# Nanobody side chains at a bacterial endonuclease surface

The site on this putative bacterial endonuclease mixes nonpolar side chains with acidic and basic ones. A binder must cover the greasy surface while compensating any charged groups it takes out of water.

Target sequence: MEKLSYVYILASGMYGTLYIGVTSNLIRRVWEHREGLVDGFTNEYGVKNLVWYEQHVDIYGAITKEKQIKEWRRDWKIELIQKTNPLWRDLFPDICA

Starting nanobody: EVQLVESGGGLVKPGGSLRLSCAASIFTLSDFVMAWFRQAPGKEREFVSAITTGGSTYYADSVKGRFTISRDNAKNSLYLQMNSLRAEDTAVYYCAAALNTVDNRIGSTDVEYWGQGTLVTVSS

In silico complex, binder last:
């Protein structure tokens, strides 16, 4: 069975600090960030709310998308989030349901 | 299909050195967190070392100061320099690729791709 991959964006809050990542296990990876188990940026700055994600069937497609989004201007990242999540809701409870 | 191929294993006396190599086909090593694991007879496969996409390195306590992980992006290759080898370093060594680290390591269940392994034997 092929493993799905995800590109995701975490935020510290509405219009807050953003983190872009890629994973093969979205629920576990977001949980790791929320629990402070991932050393680095998100733990240091409290960037833990899942505000956007995108499923990919191809791991390289996900990696490519992550790299592209990382290079975007901040206002383009915000525009991407707000297109589907204008209130910046924390989506983590939704993916756990 | 992705292939990770280890080489450089062999028999070495205690205190000796070996350099392991891992060549990747089909994918670019610099897109992944790359790691070495090892498995001694009768034991679970254990984390040895990792190098992140950004170049940060991590080591298991048992190998710190003796082993050095490195990556050559031009050759698409991963290396493990092993110095001051001990009998307890005897194991099959595996190259591994992952997307992320947790707690300064990679769990074996988080590995996306495994190599076939290369045997390192440290014996008098």
């Amino acid at each position: 069975m092929e493993k799905l991959s995800y590109v995701y964006i975490l935020a510290s809050g509405m219009y807050g600090t953003l983190y872009i990542g890629v994973t093969s296990n979205l629920i576990r990876r977001v949980w790791e960030h929320r629990e402070g188990l991932v050393d680095g940026f998100t733990n240091e700055y409290g960037v833990k709310n899942l505000v956007w994600y995108e499923q990919h069937v191809d791991i390289y497609g996900a990696i490519t998308k992550e790299k592209q989004i990382k290079e975007w201007r901040r206002d383009w990242k915000i525009e991407l989030i707000q297109k589907t999540n204008p209130l910046w809701r924390d989506l983590f409870p939704d993916i756990c349901a | 299909e992705v292939q990770l191929v280890e080489s450089g294993g062999g028999l070495v006396k205690p205190g000796g050195s070996l350099r392991l190599s891992c060549a990747a086909s089909i994918f670019t090593l610099s897109d992944f967190v790359m790691a070495w694991f090892r498995q001694a007879p009768g034991k679970e496969r254990e984390f040895v070392s990792a190098i992140t996409t950004g170049g940060s390195t991590y080591y298991a306590d048992s190998v710190k100061g003796r082993f050095t992980i490195s990556r050559d992006n031009a050759k698409n290759s991963l290396y493990l320099q092993m110095n001051s080898l001990r009998a307890e370093d005897t194991a099959v060594y595996y190259c591994a690729a992952a997307l992320n680290t947790v707690d300064n390591r990679i769990g074996s269940t988080d590995v996306e791709y495994w190599g076939q392994g290369t045997l390192v034997t440290v014996s008098s």

Residues are numbered sequentially along each chain, not by an antibody scheme. All structures and binding effects here are model predictions, and experiments might show otherwise. Each candidate is compared with the parent sequence, meaning the best design so far.

## 1. Thr53Arg

The predicted verdict on Thr53Arg is beneficial. In the binder's CDR2, threonine makes no lasting contact, whereas arginine reaches target Glu66 to form a salt bridge. That attraction apparently outweighs repulsion from nearby target Lys70. Arg53 enters the parent sequence.

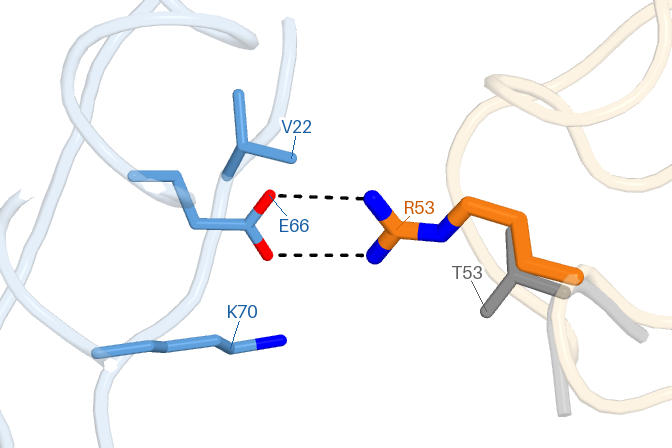
Thr53Arg near target Glu66 and Lys70, with the old side chain gray, the new one orange and target residues blue. Dashes in these pictures mark polar contacts in a single prediction; a bond that most other predictions lack is treated as absent in the text.

## 2. Arg53Trp

Arg53Trp is worth a look because it severely impairs predicted binding. Tryptophan lacks the charge to pair with target Glu66. No reliable pose emerges, so any further penalty from its bulk is conjecture. Arg53 stays.

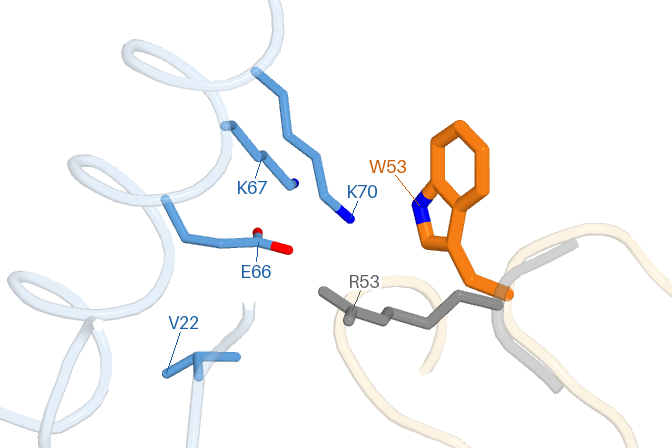
Arg53Trp beside target Glu66, Lys67 and Lys70.

## 3. Glu112Asp

With Glu112Asp, modelled affinity is far lower than the parent's. Either acid at this CDR3 position pairs with target Lys3 and hydrogen-bonds to target Ser24, but the shorter aspartate no longer rests against target Ile59. Binder Phe32 also loses target Tyr60, and binder Val102 and Asp103 lose target Leu37. Reach seems to matter alongside charge, and Glu112 stays.

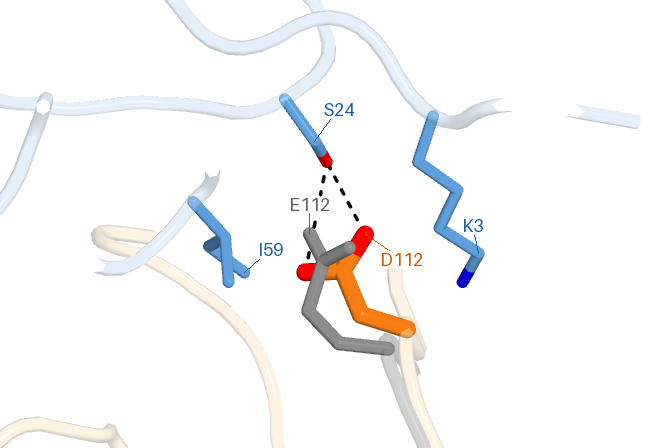
Glu112Asp with target Lys3, Ser24 and Ile59.

## 4. Phe27Leu and Asn104Arg

For Phe27Leu with Asn104Arg, the computed verdict is strongly detrimental. In CDR1, leucine still meets target Tyr60, though without an aromatic face. In CDR3, arginine gives up a glancing contact with target Asp39, and binder Asp103 loses its backbone bond to target Leu37. Either replacement could be responsible, and neither is kept.

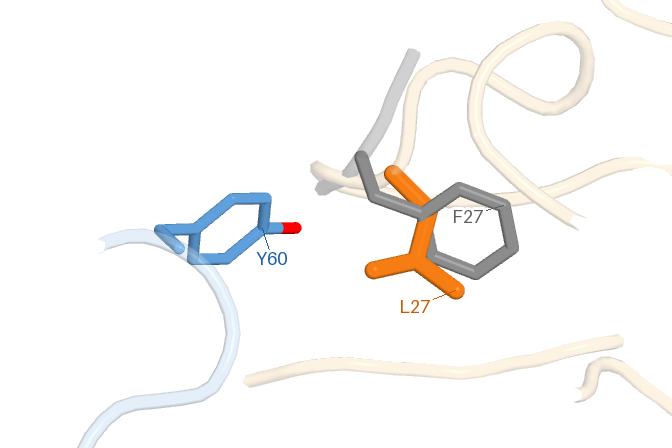
Phe27Leu beside target Tyr60.

## 5. Asp103Asn and Gly107Asp

Asp103Asn with Gly107Asp merits attention because it improves predicted binding. In CDR3, Asn103 retains the backbone-to-backbone hydrogen bond with target Leu37, while position 107 has no persistent target contact before or after. The contacts do not explain the gain. Both replacements join the parent sequence.

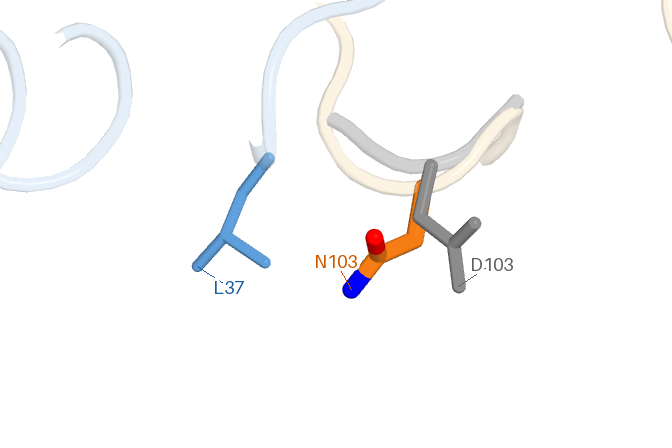
Asp103Asn beside target Leu37.

## 6. Phe32Tyr and Leu99Asp

The Phe32Tyr and Leu99Asp candidate has far lower expected affinity. In the parent, CDR1 Phe32 covers target Ile59, Tyr60 and Ile63, and CDR3 Leu99 nestles among target Val22, Thr23, Ile59 and Ile63. The candidate cannot be placed with confidence. Burying a hydroxyl and a charge in this largely nonpolar patch is plausibly costly, and both are dropped.

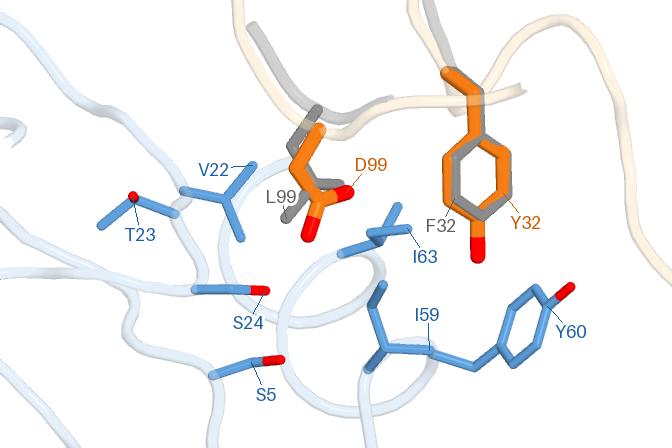
Leu99Asp and Phe32Tyr laid onto the earlier design's pose, near target Val22, Ile59, Tyr60 and Ile63.

## 7. Asp110Thr and Glu112Tyr

Asp110Thr with Glu112Tyr is predicted to be highly detrimental. These CDR3 acids give up their salt bridges to target Arg28 and Lys3, respectively. Thr110 only grazes target Ser24, while Tyr112 lies against target Lys3, Ser24 and Ile59 and hydrogen-bonds to target Ser5. Elsewhere, CDR3 gains hydrogen bonds to target Thr23 and Lys3 but loses others to target Arg29 and Leu37. The new contacts apparently cannot compensate, so the acids stay.

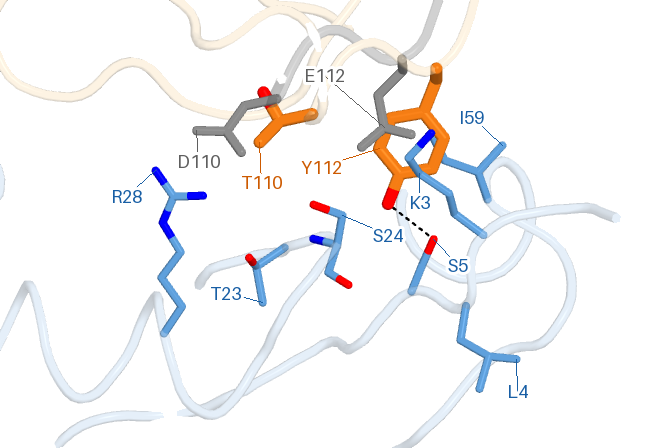
Glu112Tyr and Asp110Thr with target Lys3, Ser5, Ser24, Arg28 and Ile59.

## 8. Leu99Tyr and Asn104Gln

Leu99Tyr with Asn104Gln sharply weakens modelled binding. No dependable pose is available to show new contacts. Since binder Asn104 only brushes target Asp39, the likelier cause is tyrosine crowding leucine's place by target Ile59 and Ile63, though the pair does not isolate it. The parent sequence stands.

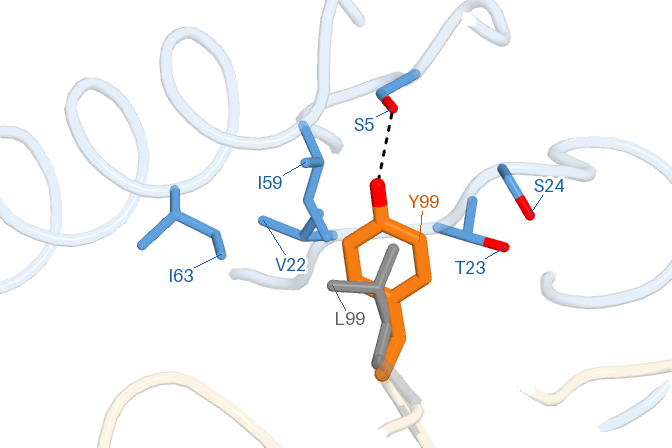
Leu99Tyr among target Val22, Thr23, Ile59 and Ile63.

## 9. Arg53Thr and Thr101Ser

With Arg53Thr and Thr101Ser, computed affinity is lower. Thr53 forfeits the salt bridge to target Glu66, a plausible cost. In CDR3, Ser101 keeps the backbone hydrogen bond to target Arg29, while binder Asn100 switches a hydrogen bond from that arginine to target Thr23. Neither replacement is retained.

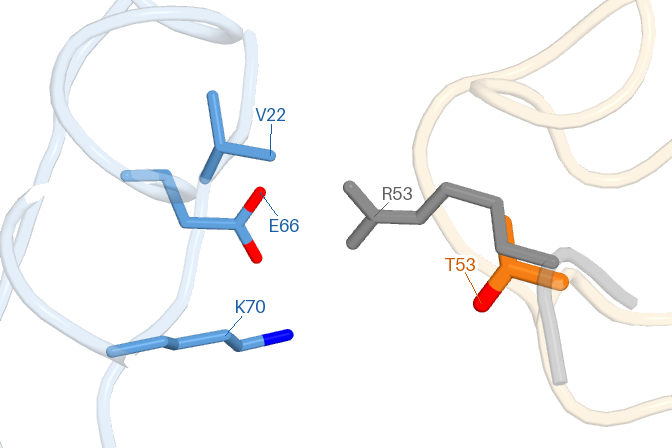
Arg53Thr near target Val22, Glu66 and Lys70.

## 10. Asn100His and Thr101Tyr

The predicted verdict on Asn100His with Thr101Tyr is strongly detrimental. Binder Asn100 hydrogen-bonds to target Arg29 and the backbone of target Val22. Histidine still leans on that arginine but bonds to target Thr23 instead. Binder Tyr101 preserves its backbone bond, which points toward the lost amide, although tyrosine's bulk may contribute. Both are discarded.

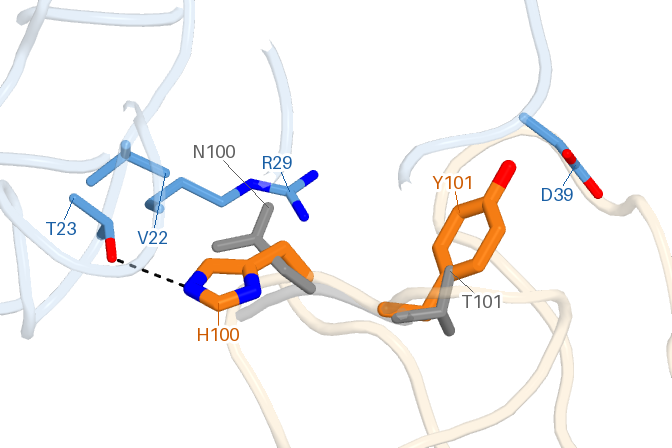
Asn100His and Thr101Tyr with target Val22, Thr23, Arg29 and Asp39.

## 11. Arg53Leu and Asn100Tyr

Arg53Leu with Asn100Tyr greatly impairs expected binding. Leucine loses the bridge to target Glu66, and tyrosine trades asparagine's hydrogen bonds for bonding to target Thr23. Binder Thr109 gains a hydrogen bond to target Arg28, but binder residues 101 to 103 lose contacts with target Arg29, Glu32 and Leu37, suggesting a displaced loop. The parent sequence is unchanged.

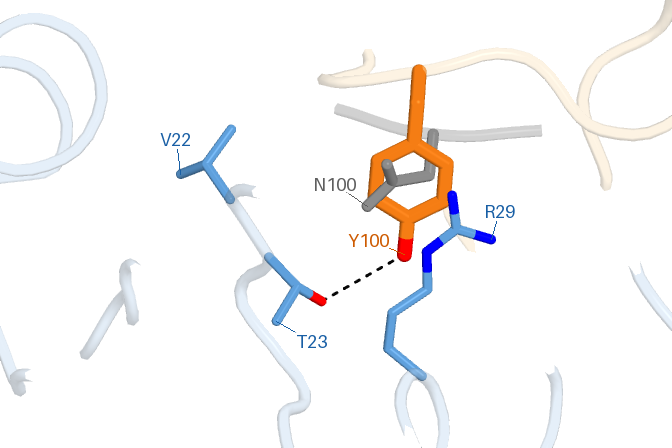
Asn100Tyr beside target Val22, Thr23 and Arg29.

## 12. Arg53Thr

With Arg53Thr alone, predicted affinity is lower. Threonine again leaves target Glu66 without its binder partner. This reversion could therefore account for candidate 9 without any harm from Thr101Ser. Arg53 remains.

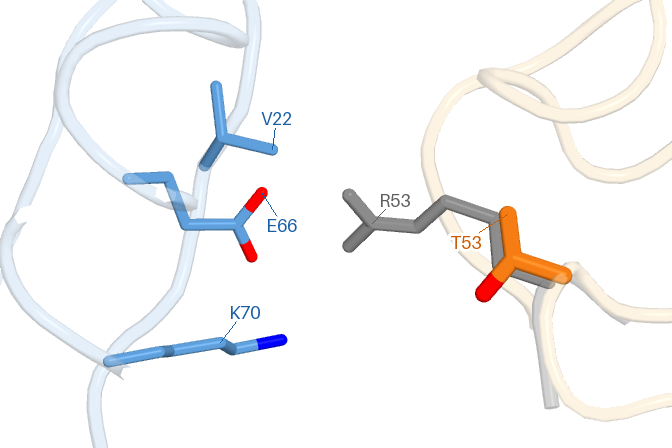
Arg53Thr with target Glu66 and Lys70.

## 13. Asp31Tyr and Arg53Trp

Asp31Tyr with Arg53Trp is computed to be highly detrimental. In CDR1, tyrosine lies against target Ile63 and Lys67 but lacks aspartate's salt bridge to that lysine. Binder Trp53 finds no stable partner, and binder Asn100 loses its hydrogen bond to target Arg29. Arg53Trp is very costly alone in candidate 2, so the share of Asp31Tyr is unclear. Neither is kept.

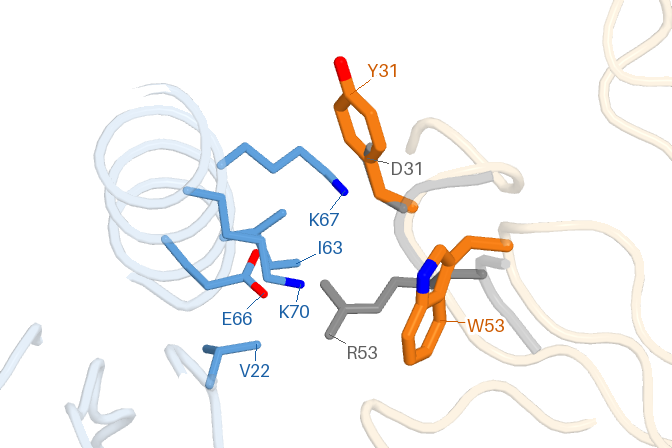
Asp31Tyr and Arg53Trp near target Ile63, Glu66, Lys67 and Lys70.

## 14. Asn104Gly

Asn104Gly is worth a look because it hardly moves predicted binding. Both residues merely skim target Asp39, suggesting that the side chain contributes little. The parent sequence stays as it is.

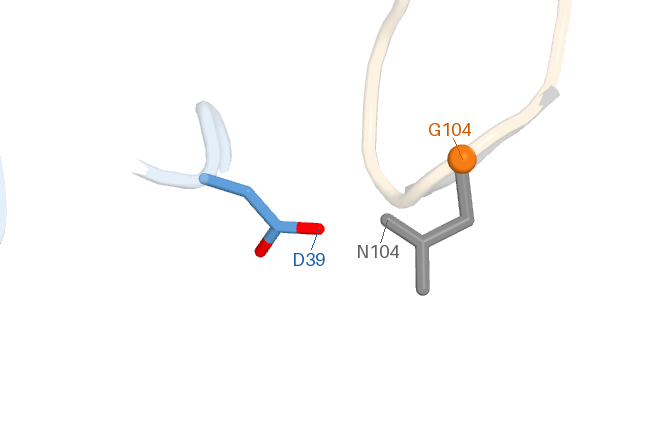
Asn104Gly beside target Asp39.

## 15. Asn104Gly and Asp110Glu

With Asn104Gly and Asp110Glu, modelled affinity is higher. The longer glutamate keeps the salt bridge to target Arg28 and now also lies against it. Binder Asp107 gains both packing and a salt bridge with the same arginine. Because Asn104Gly alone is neutral, Asp110Glu probably drives the gain, though glycine could help the loop adjust. Both are carried forward.

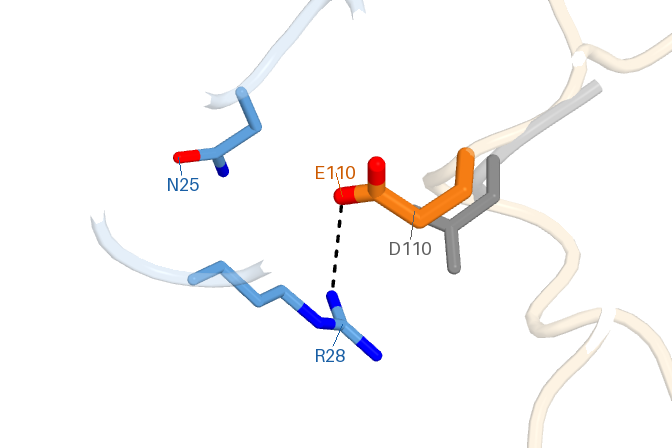
Asp110Glu with target Asn25 and Arg28.

## 16. Phe27His and Val111His

For Phe27His with Val111His, the predicted verdict is strongly detrimental. Binder His27 loses phenylalanine's contact with target Tyr60. In CDR3, His111 presses on target Lys3, which valine only grazes, and forms a backbone hydrogen bond with target Ser24.

The neighbouring loop also rearranges. Binder Thr109 meets target Arg28, while binder Glu110 stops packing there and gains a hydrogen bond to target Thr23. Binder Asp107 leaves the arginine and approaches the like charge of target Glu32. Either region could explain the decline, and both replacements are dropped.

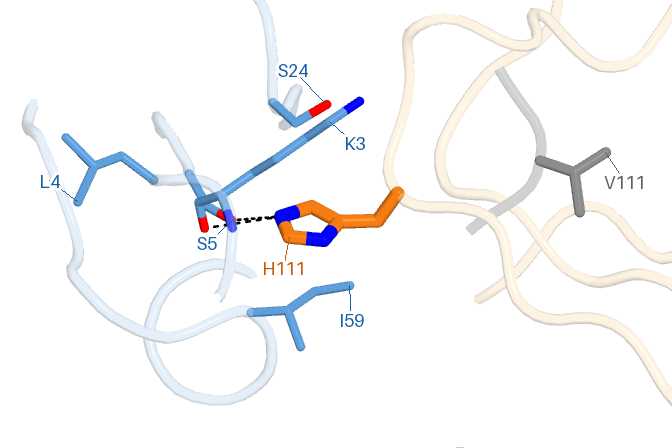
Val111His near target Lys3, Ser24 and Ile59, with the old binder laid onto the new pose.

## What the predictions favor

The best design is candidate 15, which carries Thr53Arg, Asp103Asn, Asn104Gly, Gly107Asp and Asp110Glu. Its predicted binding is far better than that of the starting nanobody, and its interface is modelled with moderate confidence.

Final sequence: EVQLVESGGGLVKPGGSLRLSCAASIFTLSDFVMAWFRQAPGKEREFVSAITRGGSTYYADSVKGRFTISRDNAKNSLYLQMNSLRAEDTAVYYCAAALNTVNGRIDSTEVEYWGQGTLVTVSS

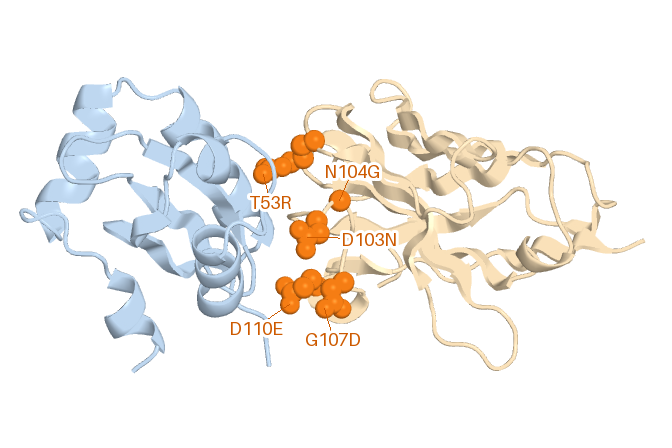
The final complex, with the target pale blue, the binder pale orange and side chains that differ from the start as orange spheres.

The predictions favor a nonpolar core of binder Phe27, Phe32 and Leu99 over target Ile59, Tyr60 and Ile63. Beside it, the small amide of binder Asn100 links target Val22 and Arg29, and the CDR3 backbone bonds to target Arg29 and Leu37. These side-chain preferences rest on paired replacements, so each is tentative.

Around the core, the predictions favor complementary charges with enough reach: binder Arg53 for target Glu66, binder Glu112 for target Lys3, and binder Glu110, joined by Asp107, for target Arg28. Binder Asp31 pairs with target Lys67, though its contribution is not isolated, and binder position 104 tolerates glycine.

The changes to avoid are removing these charges, shortening Glu112, adding polarity to the core, and placing bulky rings at binder positions 53, 99 or 100. New contacts do not assure better predicted binding when established ones are lost.